Biochemist: A tyrosine lies among phenylalanines and small aliphatic side chains on the helical face of our target, an EARLY FLOWERING 4 domain-containing protein from orchids.

The target sequence is: MEAGDTAQMENKVVQTFQKSFVQVQSILDQNRVIIHEINQNHESKIPDNLNRNVGLIKELNNNIRRVVDLYADLSSSFTKSMDSDDGDSGAKKRFRSV

The starting minibinder is: MEELEKELKELKRELRSLRIFRRVFFEGESGGVSPKEIKEAFADVADLLAEKLEEGREKGLASEPSPEETVDILIEEKKKEIKEKEKEIKEAQ

A model of the two together, with the target as the first chain:
């Protein structure tokens, strides 16, 4: 039995989001480890450990940006398949074209 | 009054999107929801998850919930916001 267009579309949408959730969970797990390391370095009061925290904080922030970008890409991909069909064939923004 | 009702309508729309997402993504049930509605709900949830993550950055990162936990947190927050907004509208009448 063919599941029909609805079932195939749902499966594709779910798979896309699932793939991104796996990446998001992995990145957030990295951040949990980074936060624990930052706290341990801070409590040690050892200068070399405190200096390592500078790099760890940059990594933490970069990881958050990665997750935000993943969610933005997901949102865009789903709205393009719905809303871009109404507009011009291109998703390129034109100056005040809408 | 008009602004309060617009805000309530948006909160209800967001809660509906979150419930559709939970049902389809985590429970595997799509009955009564069109493919367009599913895509729209999934886009809405992606935006809500990004917003929630940015809020967490502002408030500290002592604990970061999983994406599934975050969806459930958002659902409860929207339910509470809706009840509060409905009370505001009733008291303004």
């Amino acid at each position: 039995m063919e599941a029909g267009d609805t079932a195939q579309m749902e499966n594709k949408v779910v798979q896309t989001f699932q793939k991104s959730f796996v990446q998001v969970q992995s990145i957030l797990d990295q951040n949990r480890v980074i936060i624990h390391e930052i706290n341990q370095n801070h409590e040690s009061k050892i200068p070399d450990n405190l200096n390592r925290n500078v790099g760890l904080i940059k990594e933490l922030n970069n990881n958050i940006r990665r997750v935000v970008d993943l969610y933005a890409d997901l949102s865009s991909s789903f709205t393009k398949s719905m809303d871009s069909d109404d507009g011009d064939s291109g998703a390129k923004k034109r100056f005040r074209s809408v | 009054m008009e602004e309060l009702e617009k805000e309530l309508k948006e909160l209800k729309r967001e809660l509906r999107s979150l419930r559709i997402f939970r049902r389809v993504f985590f429970e595997g049930e799509s009955g009564g929801v069109s493919p367009k509605e599913i895509k729209e709900a999934f886009a809405d949830v992606a935006d809500l998850l990004a917003e929630k993550l940015e809020e967490g950055r502002e408030k500290g990162l002592a604990s970061e919930p999983s994406p599934e936990e975050t969806v459930d947190i958002l659902i409860e927050e929207k339910k509470k916001e809706i009840k509060e907004k409905e009370k505001e509208i009733k008291e303004a009448q």

How do they meet?

Structural biologist: That tyrosine is the target's Tyr71. The binder's second helix runs across it, while its first helix covers target Phe17 and Phe21. A loop and the start of its third helix lie near target Leu28 and Arg32. All structures and binding effects here are computed, and none has been checked by experiment.

Biochemist: The starting design is our reference until something improves on it. What comes of mutating binder leucine 53 to phenylalanine?

Structural biologist: It is predicted to be helpful, and the mutant becomes the reference. Leu53, in the second helix, rests against target Ile64 and Val67. The ring keeps both and also reaches target Leu28 and Tyr71, so it probably fills a hydrophobic space that leucine leaves partly empty. Nearby, binder Arg57 gains a hydrogen bond to target Asn61.

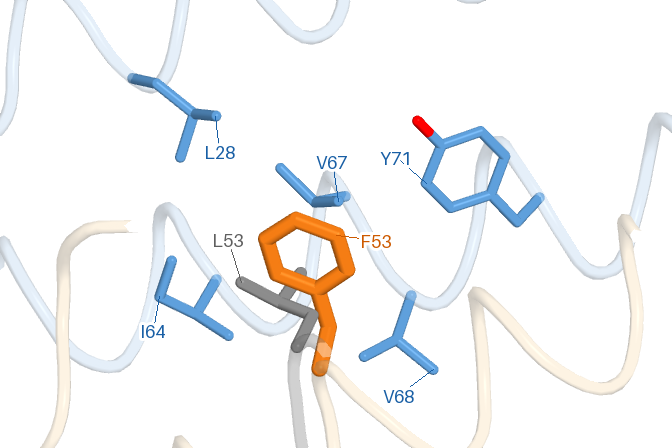
Leucine 53 (gray) to phenylalanine (orange), with target Leu28, Ile64, Val67 and Tyr71 in blue. Dashes in these pictures mark polar contacts in a single prediction; some don't hold up in repeat predictions, and the text doesn't count them.

Biochemist: What about arginine 57 to leucine together with proline 67 to glutamine?

Structural biologist: The pair is predicted to be helpful, and both are carried forward. Leu57 gives up the hydrogen bond to target Asn61 but still lies against that residue and Ile64. In the third helix, Pro67 touches only target Phe21. Gln67 extends to target Val24 and Leu28, and hydrogen bonds to Gln25, Tyr71 and the backbone of Phe21. This trial alone cannot divide the credit.

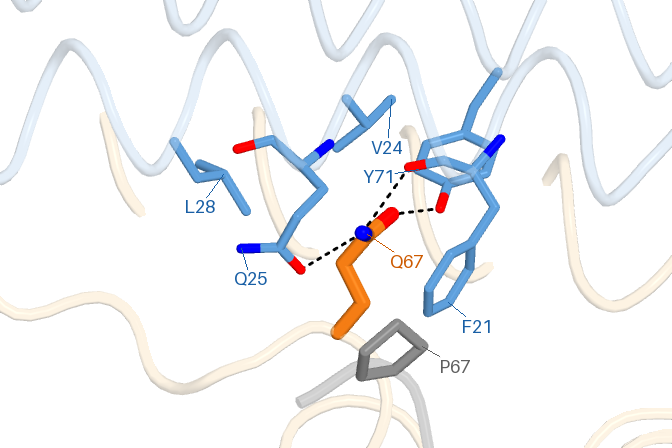
Proline 67 to glutamine, with target Phe21, Val24, Gln25, Leu28 and Tyr71.

Biochemist: And aspartate 47 to proline?

Structural biologist: That is predicted to be harmful, so the reference stands. Asp47 hydrogen bonds to target Ser75, whereas proline merely sits against it. The lost bond may matter, as may the strain of putting a residue with no backbone amide hydrogen inside the second helix.

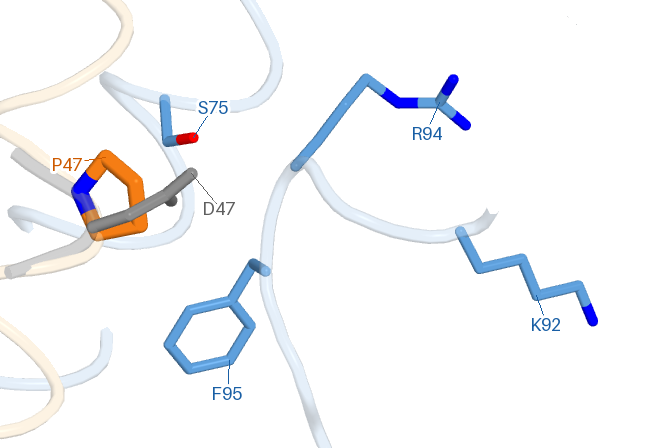
Aspartate 47 to proline, with target Ser75, Lys92, Arg94 and Phe95.

Biochemist: Suppose we change phenylalanine 25 to asparagine and aspartate 47 to lysine.

Structural biologist: The prediction is that this is very harmful, and neither is kept. From the first helix, Phe25 spreads over target Val14, Phe17, Gln18 and Phe21, but the small, polar asparagine only grazes Gln18. Lys47 loses the hydrogen bond to target Ser75. Uncovering the hydrophobic patch looks costly, though either mutation could contribute.

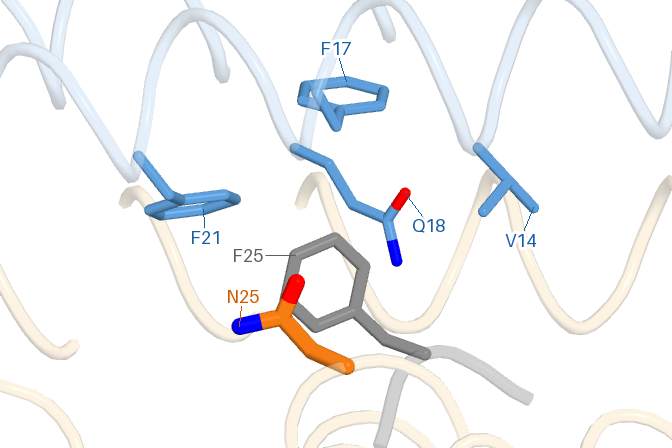
Phenylalanine 25 to asparagine, with target Val14, Phe17, Gln18 and Phe21.

Biochemist: What happens on returning glutamine 67 to proline, with Leu57 still present?

Structural biologist: The reversal is predicted to be harmful, so Gln67 stays. Proline retains contact with target Phe21 but loses Val24, Leu28 and all the glutamine's hydrogen bonds. This isolates a contribution from Gln67 within the earlier pair, while leaving the value of Leu57 open.

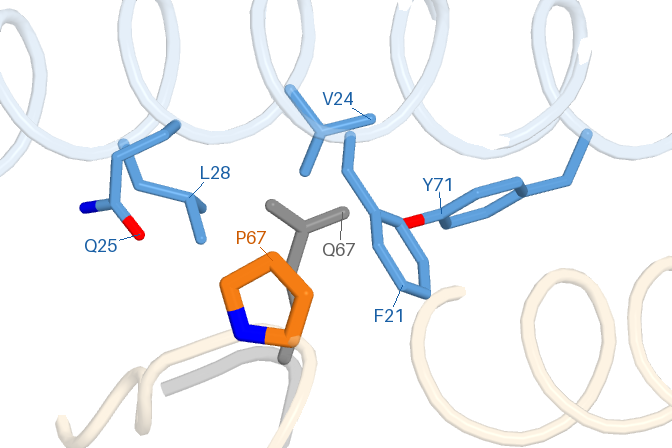
Glutamine 67 to proline, with target Phe21, Val24, Gln25, Leu28 and Tyr71.

Biochemist: How does phenylalanine 26 to tyrosine fare?

Structural biologist: It is predicted to be strongly harmful and is dropped. Either ring, projecting from the first helix, lies against target Phe21, so the contacts do not explain the result. Burying a hydroxyl without a partner is one possible cost.

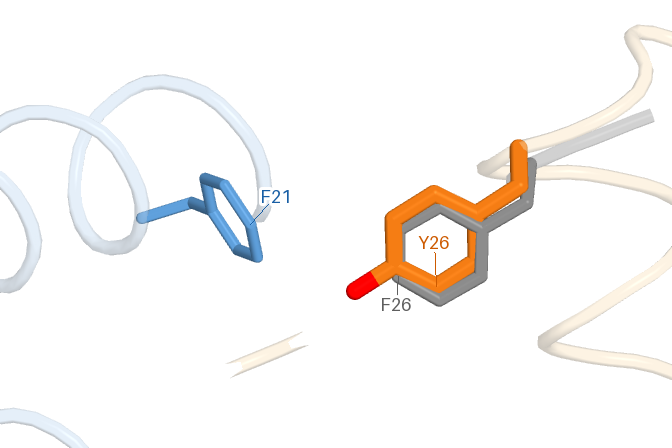
Phenylalanine 26 to tyrosine, beside target Phe21.

Biochemist: In the same helix, what about the binder's own phenylalanine 21 to isoleucine?

Structural biologist: This too is predicted to be very harmful, and the reference keeps its phenylalanine. The ring rests on target Phe17, which isoleucine scarcely reaches. Binder Lys39 also loses touch with target Phe78. Hydrophobicity alone seems insufficient at this position, which may need the length and flat face of a ring.

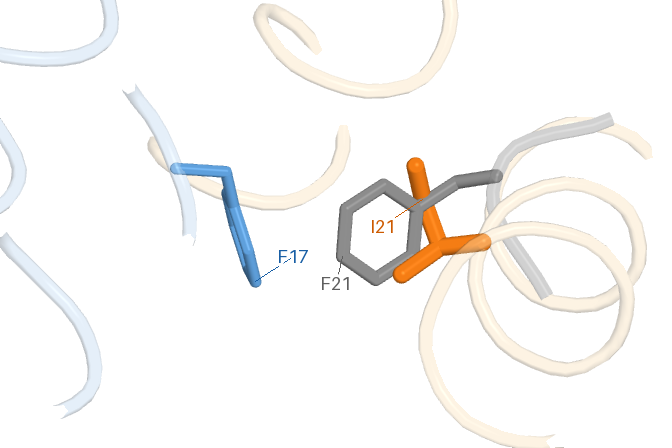
Binder phenylalanine 21 to isoleucine, beside target Phe17.

Biochemist: What does serine 66 to lysine do?

Structural biologist: It is predicted to be harmless, but brings no gain and is not adopted. Ser66, in the loop before the third helix, only brushes target Arg32, and lysine finds no lasting partner. There appears to be little interaction here to lose.

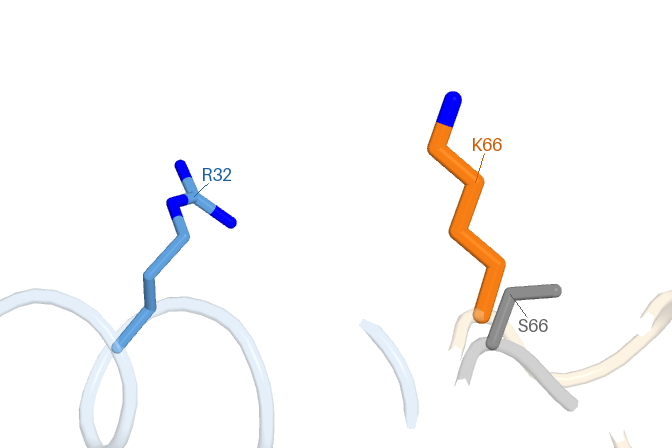
Serine 66 to lysine, with target Arg32.

Biochemist: And its neighbor, glutamine 67 to isoleucine?

Structural biologist: That mutation is predicted to be markedly harmful, so glutamine remains. Isoleucine touches target Phe21, Val24 and Gln25, but misses Leu28, and its side chain cannot form hydrogen bonds. Taken with the proline result, this suggests that the site favors a long side chain whose polar tip can satisfy groups such as the hydroxyl of target Tyr71.

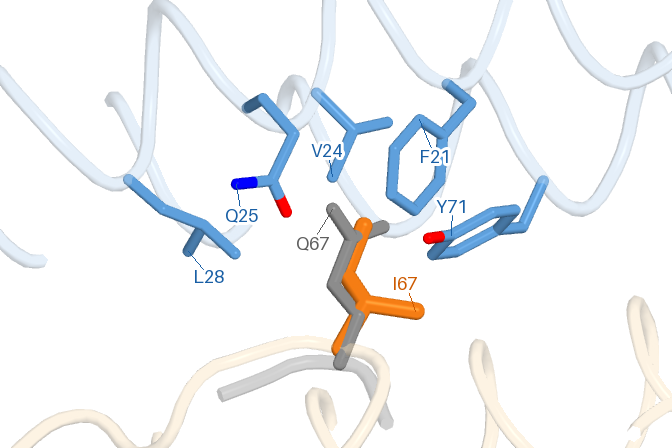
Glutamine 67 to isoleucine, with target Phe21, Val24, Gln25, Leu28 and Tyr71.

Biochemist: Back in the second helix, how about phenylalanine 42 to tyrosine?

Structural biologist: It is predicted to be harmful, and the reference is unchanged. Both rings sit among target Val13, Val14, Phe17 and Phe78, nonpolar surroundings that probably offer a hydroxyl little in return for shedding water. Elsewhere, binder Phe25 loses target Val14, and binder Gln67 loses its bond to target Gln25.

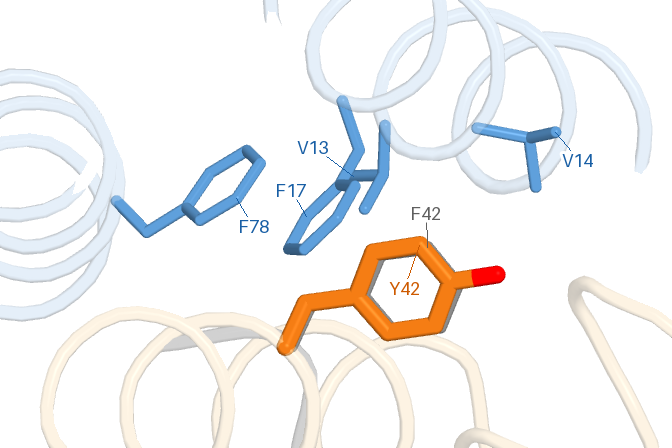
Phenylalanine 42 to tyrosine, with target Val13, Val14, Phe17 and Phe78.

Biochemist: Another trial combines alanine 43 to tyrosine with leucine 49 to valine. What follows?

Structural biologist: Together they are predicted to be very harmful, and both are discarded. Ala43 touches target Phe78 and hydrogen bonds through its backbone to Ser75. Tyr43 touches both but lacks that bond. Val49 still meets target Tyr71, as leucine does. Binder Lys39 and Glu40 lose their respective links to target Ser81 and Met82. The bulky tyrosine may hold the helices apart, and valine suits a helix less well than leucine, but the effects cannot be separated.

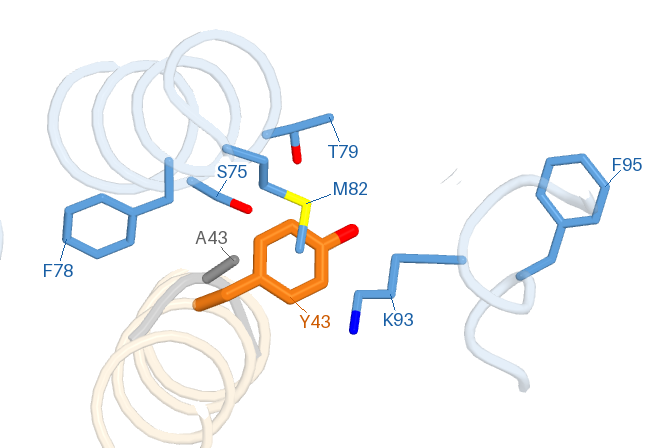
Alanine 43 to tyrosine, with target Ser75, Phe78, Thr79 and Met82.

Biochemist: What about alanine 46 to leucine?

Structural biologist: The change is predicted to be harmful, so alanine stays. Ala46 fits against target Tyr71, Leu74 and Ser75. Leucine adds target Phe17 and Phe78, but the binder shifts: its Ser30 loses a hydrogen bond to target Glu10, and its Pro35 leaves target Thr6 and Met9. Extra bulk here seems to gain local contact at the expense of the overall fit.

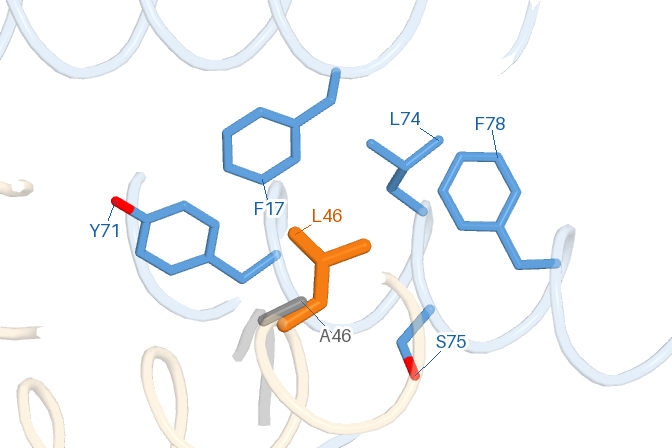
Alanine 46 to leucine, with target Phe17, Tyr71, Leu74, Ser75 and Phe78.

Biochemist: And phenylalanine 53 to leucine along with glutamine 67 to proline?

Structural biologist: This double reversal is predicted to be strongly harmful and is not kept. Leu53 touches target Ile64, Val67 and Tyr71 but falls short of Leu28. Pro67 meets target Phe21 and Gln25 without hydrogen bonding, and it too loses Leu28. The setback exceeds that of proline alone, which supports a separate contribution from Phe53.

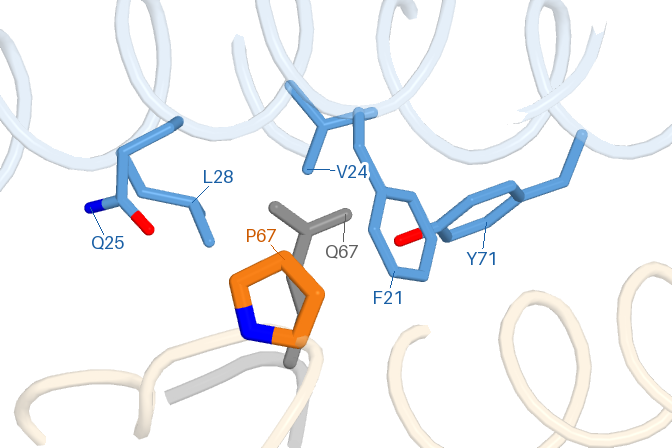
Glutamine 67 to proline in the double mutant, with target Phe21, Gln25, Leu28 and Tyr71.

Biochemist: In the loop after the second helix, what comes of alanine 62 to tyrosine?

Structural biologist: It is predicted to be helpful, giving a new reference. Alanine makes only glancing contact with target Ile35. Tyr62 lies against target Asn31, Leu60 and Asn61, with a backbone hydrogen bond to Asn31 and a further bond to Asn61. A ring with a polar tip plausibly suits this mixed surface. Binder Ser63 also settles against target Arg32, although binder Gln67 loses its bond to target Gln25, which therefore seems dispensable.

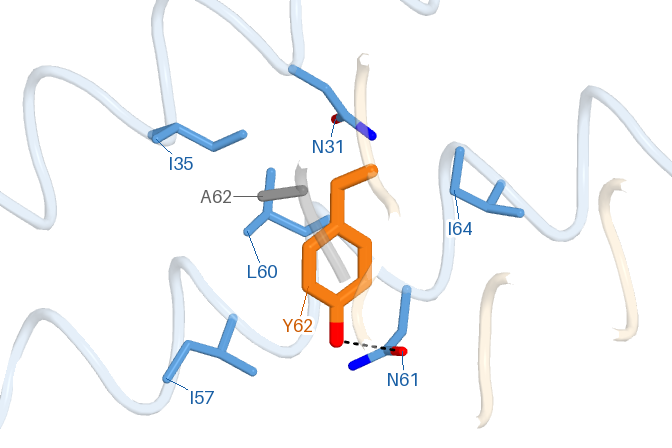
Alanine 62 to tyrosine, with target Asn31, Ile35, Leu60 and Asn61.

Biochemist: How does tyrosine 62 to threonine compare?

Structural biologist: Threonine is predicted to be harmful, so tyrosine is retained. Thr62 touches target Ile64 in place of Asn31, Leu60 and Asn61, and binder Ser63 parts from target Arg32. It has a hydroxyl too, but is presumably too short to span the same patch.

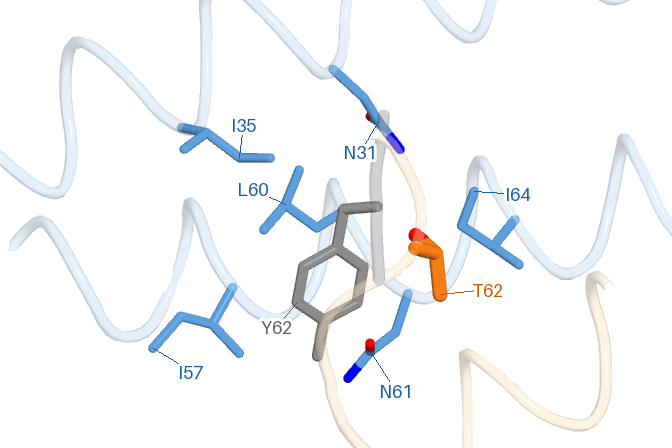
Tyrosine 62 to threonine, with target Asn31, Leu60, Asn61 and Ile64.

Biochemist: What about leucine 49 to tyrosine?

Structural biologist: That is predicted to be harmless, with no clear advantage, and Leu49 stays. Either side chain leans from the second helix onto target Tyr71. The larger ring seems to be accommodated without finding anything new to hold.

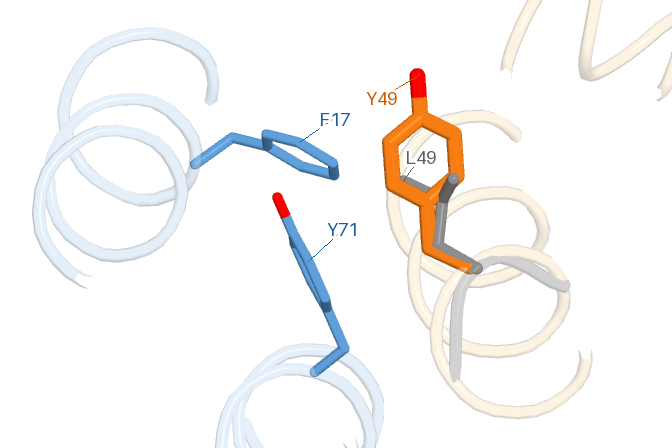
Leucine 49 to tyrosine, with target Phe17 and Tyr71.

Biochemist: And tyrosine 62 to isoleucine?

Structural biologist: It is predicted to be very harmful, so the reference holds. Isoleucine trades the tyrosine's packing and hydrogen bonds for contact with target Ile35. The binder also shifts, with its Ser63 leaving target Arg32 and its distant Pro35 leaving target Thr6. Alanine, threonine and isoleucine all trail tyrosine, suggesting that its reach and hydrogen bonding help seat the loop.

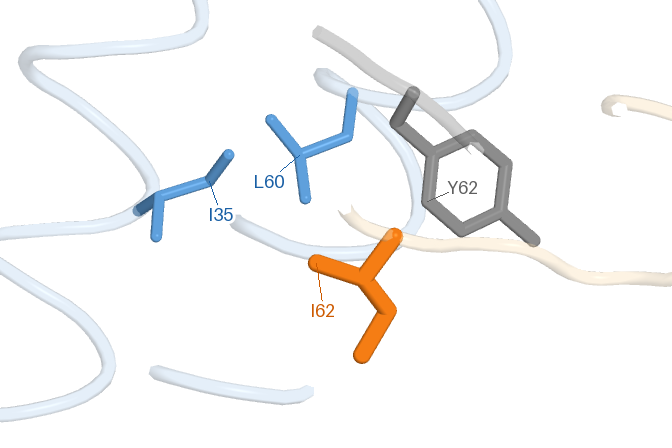
Tyrosine 62 to isoleucine, with the old binder overlaid on the new pose beside target Ile35 and Leu60.

Biochemist: What does leucine 61 to tryptophan do?

Structural biologist: The prediction is that it is harmless, leaving the design about level, and it is not adopted. Both residues only skim target Ile64. Binder Ser63 picks up target Asn31 and binder Gln67 regains its bond to target Gln25, without evident benefit. Unlike its neighbor, this loop position seems poorly placed to use a large ring.

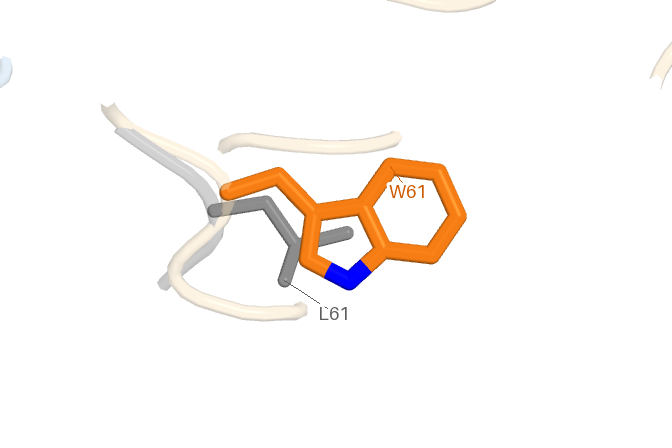
Leucine 61 to tryptophan, with no target residue near enough to draw.

Biochemist: Which design comes out best overall?

Structural biologist: The one carrying leucine 53 to phenylalanine, arginine 57 to leucine, alanine 62 to tyrosine and proline 67 to glutamine. It is predicted to be far better than the start, and its interface is modeled with confidence.

Its sequence is: MEELEKELKELKRELRSLRIFRRVFFEGESGGVSPKEIKEAFADVADLLAEKFEEGLEKGLYSEPSQEETVDILIEEKKKEIKEKEKEIKEAQ

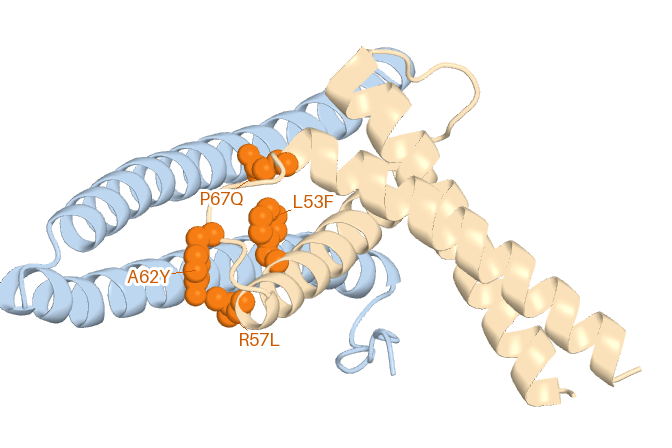
The final complex, with the target pale blue, the binder pale orange and the side chains that differ from the start as orange spheres.

Biochemist: So what does this target want from a binder?

Structural biologist: The predictions favor phenylalanines over the hydrophobic patch around target Phe17 and Phe21, at binder positions 21, 26, 42 and probably 25. They favor another at 53, bridging target Leu28, Val67 and Tyr71. Where the surface turns partly polar, they prefer residues that both pack and hydrogen bond: Gln67 toward target Tyr71 and the Phe21 backbone, and Tyr62 toward target Asn31 and Asn61. Near target Ser75, they favor a small alanine at binder position 46 and perhaps 43, with Asp47 offering a hydrogen bond.

Binder positions 49, 61 and 66 each accept a larger residue without predicted gain. The changes to avoid, on these predictions, are hydroxyls on the rings at 26 and 42, extra bulk at 46, proline at 47, and shorter side chains at 21, 53, 62 or 67.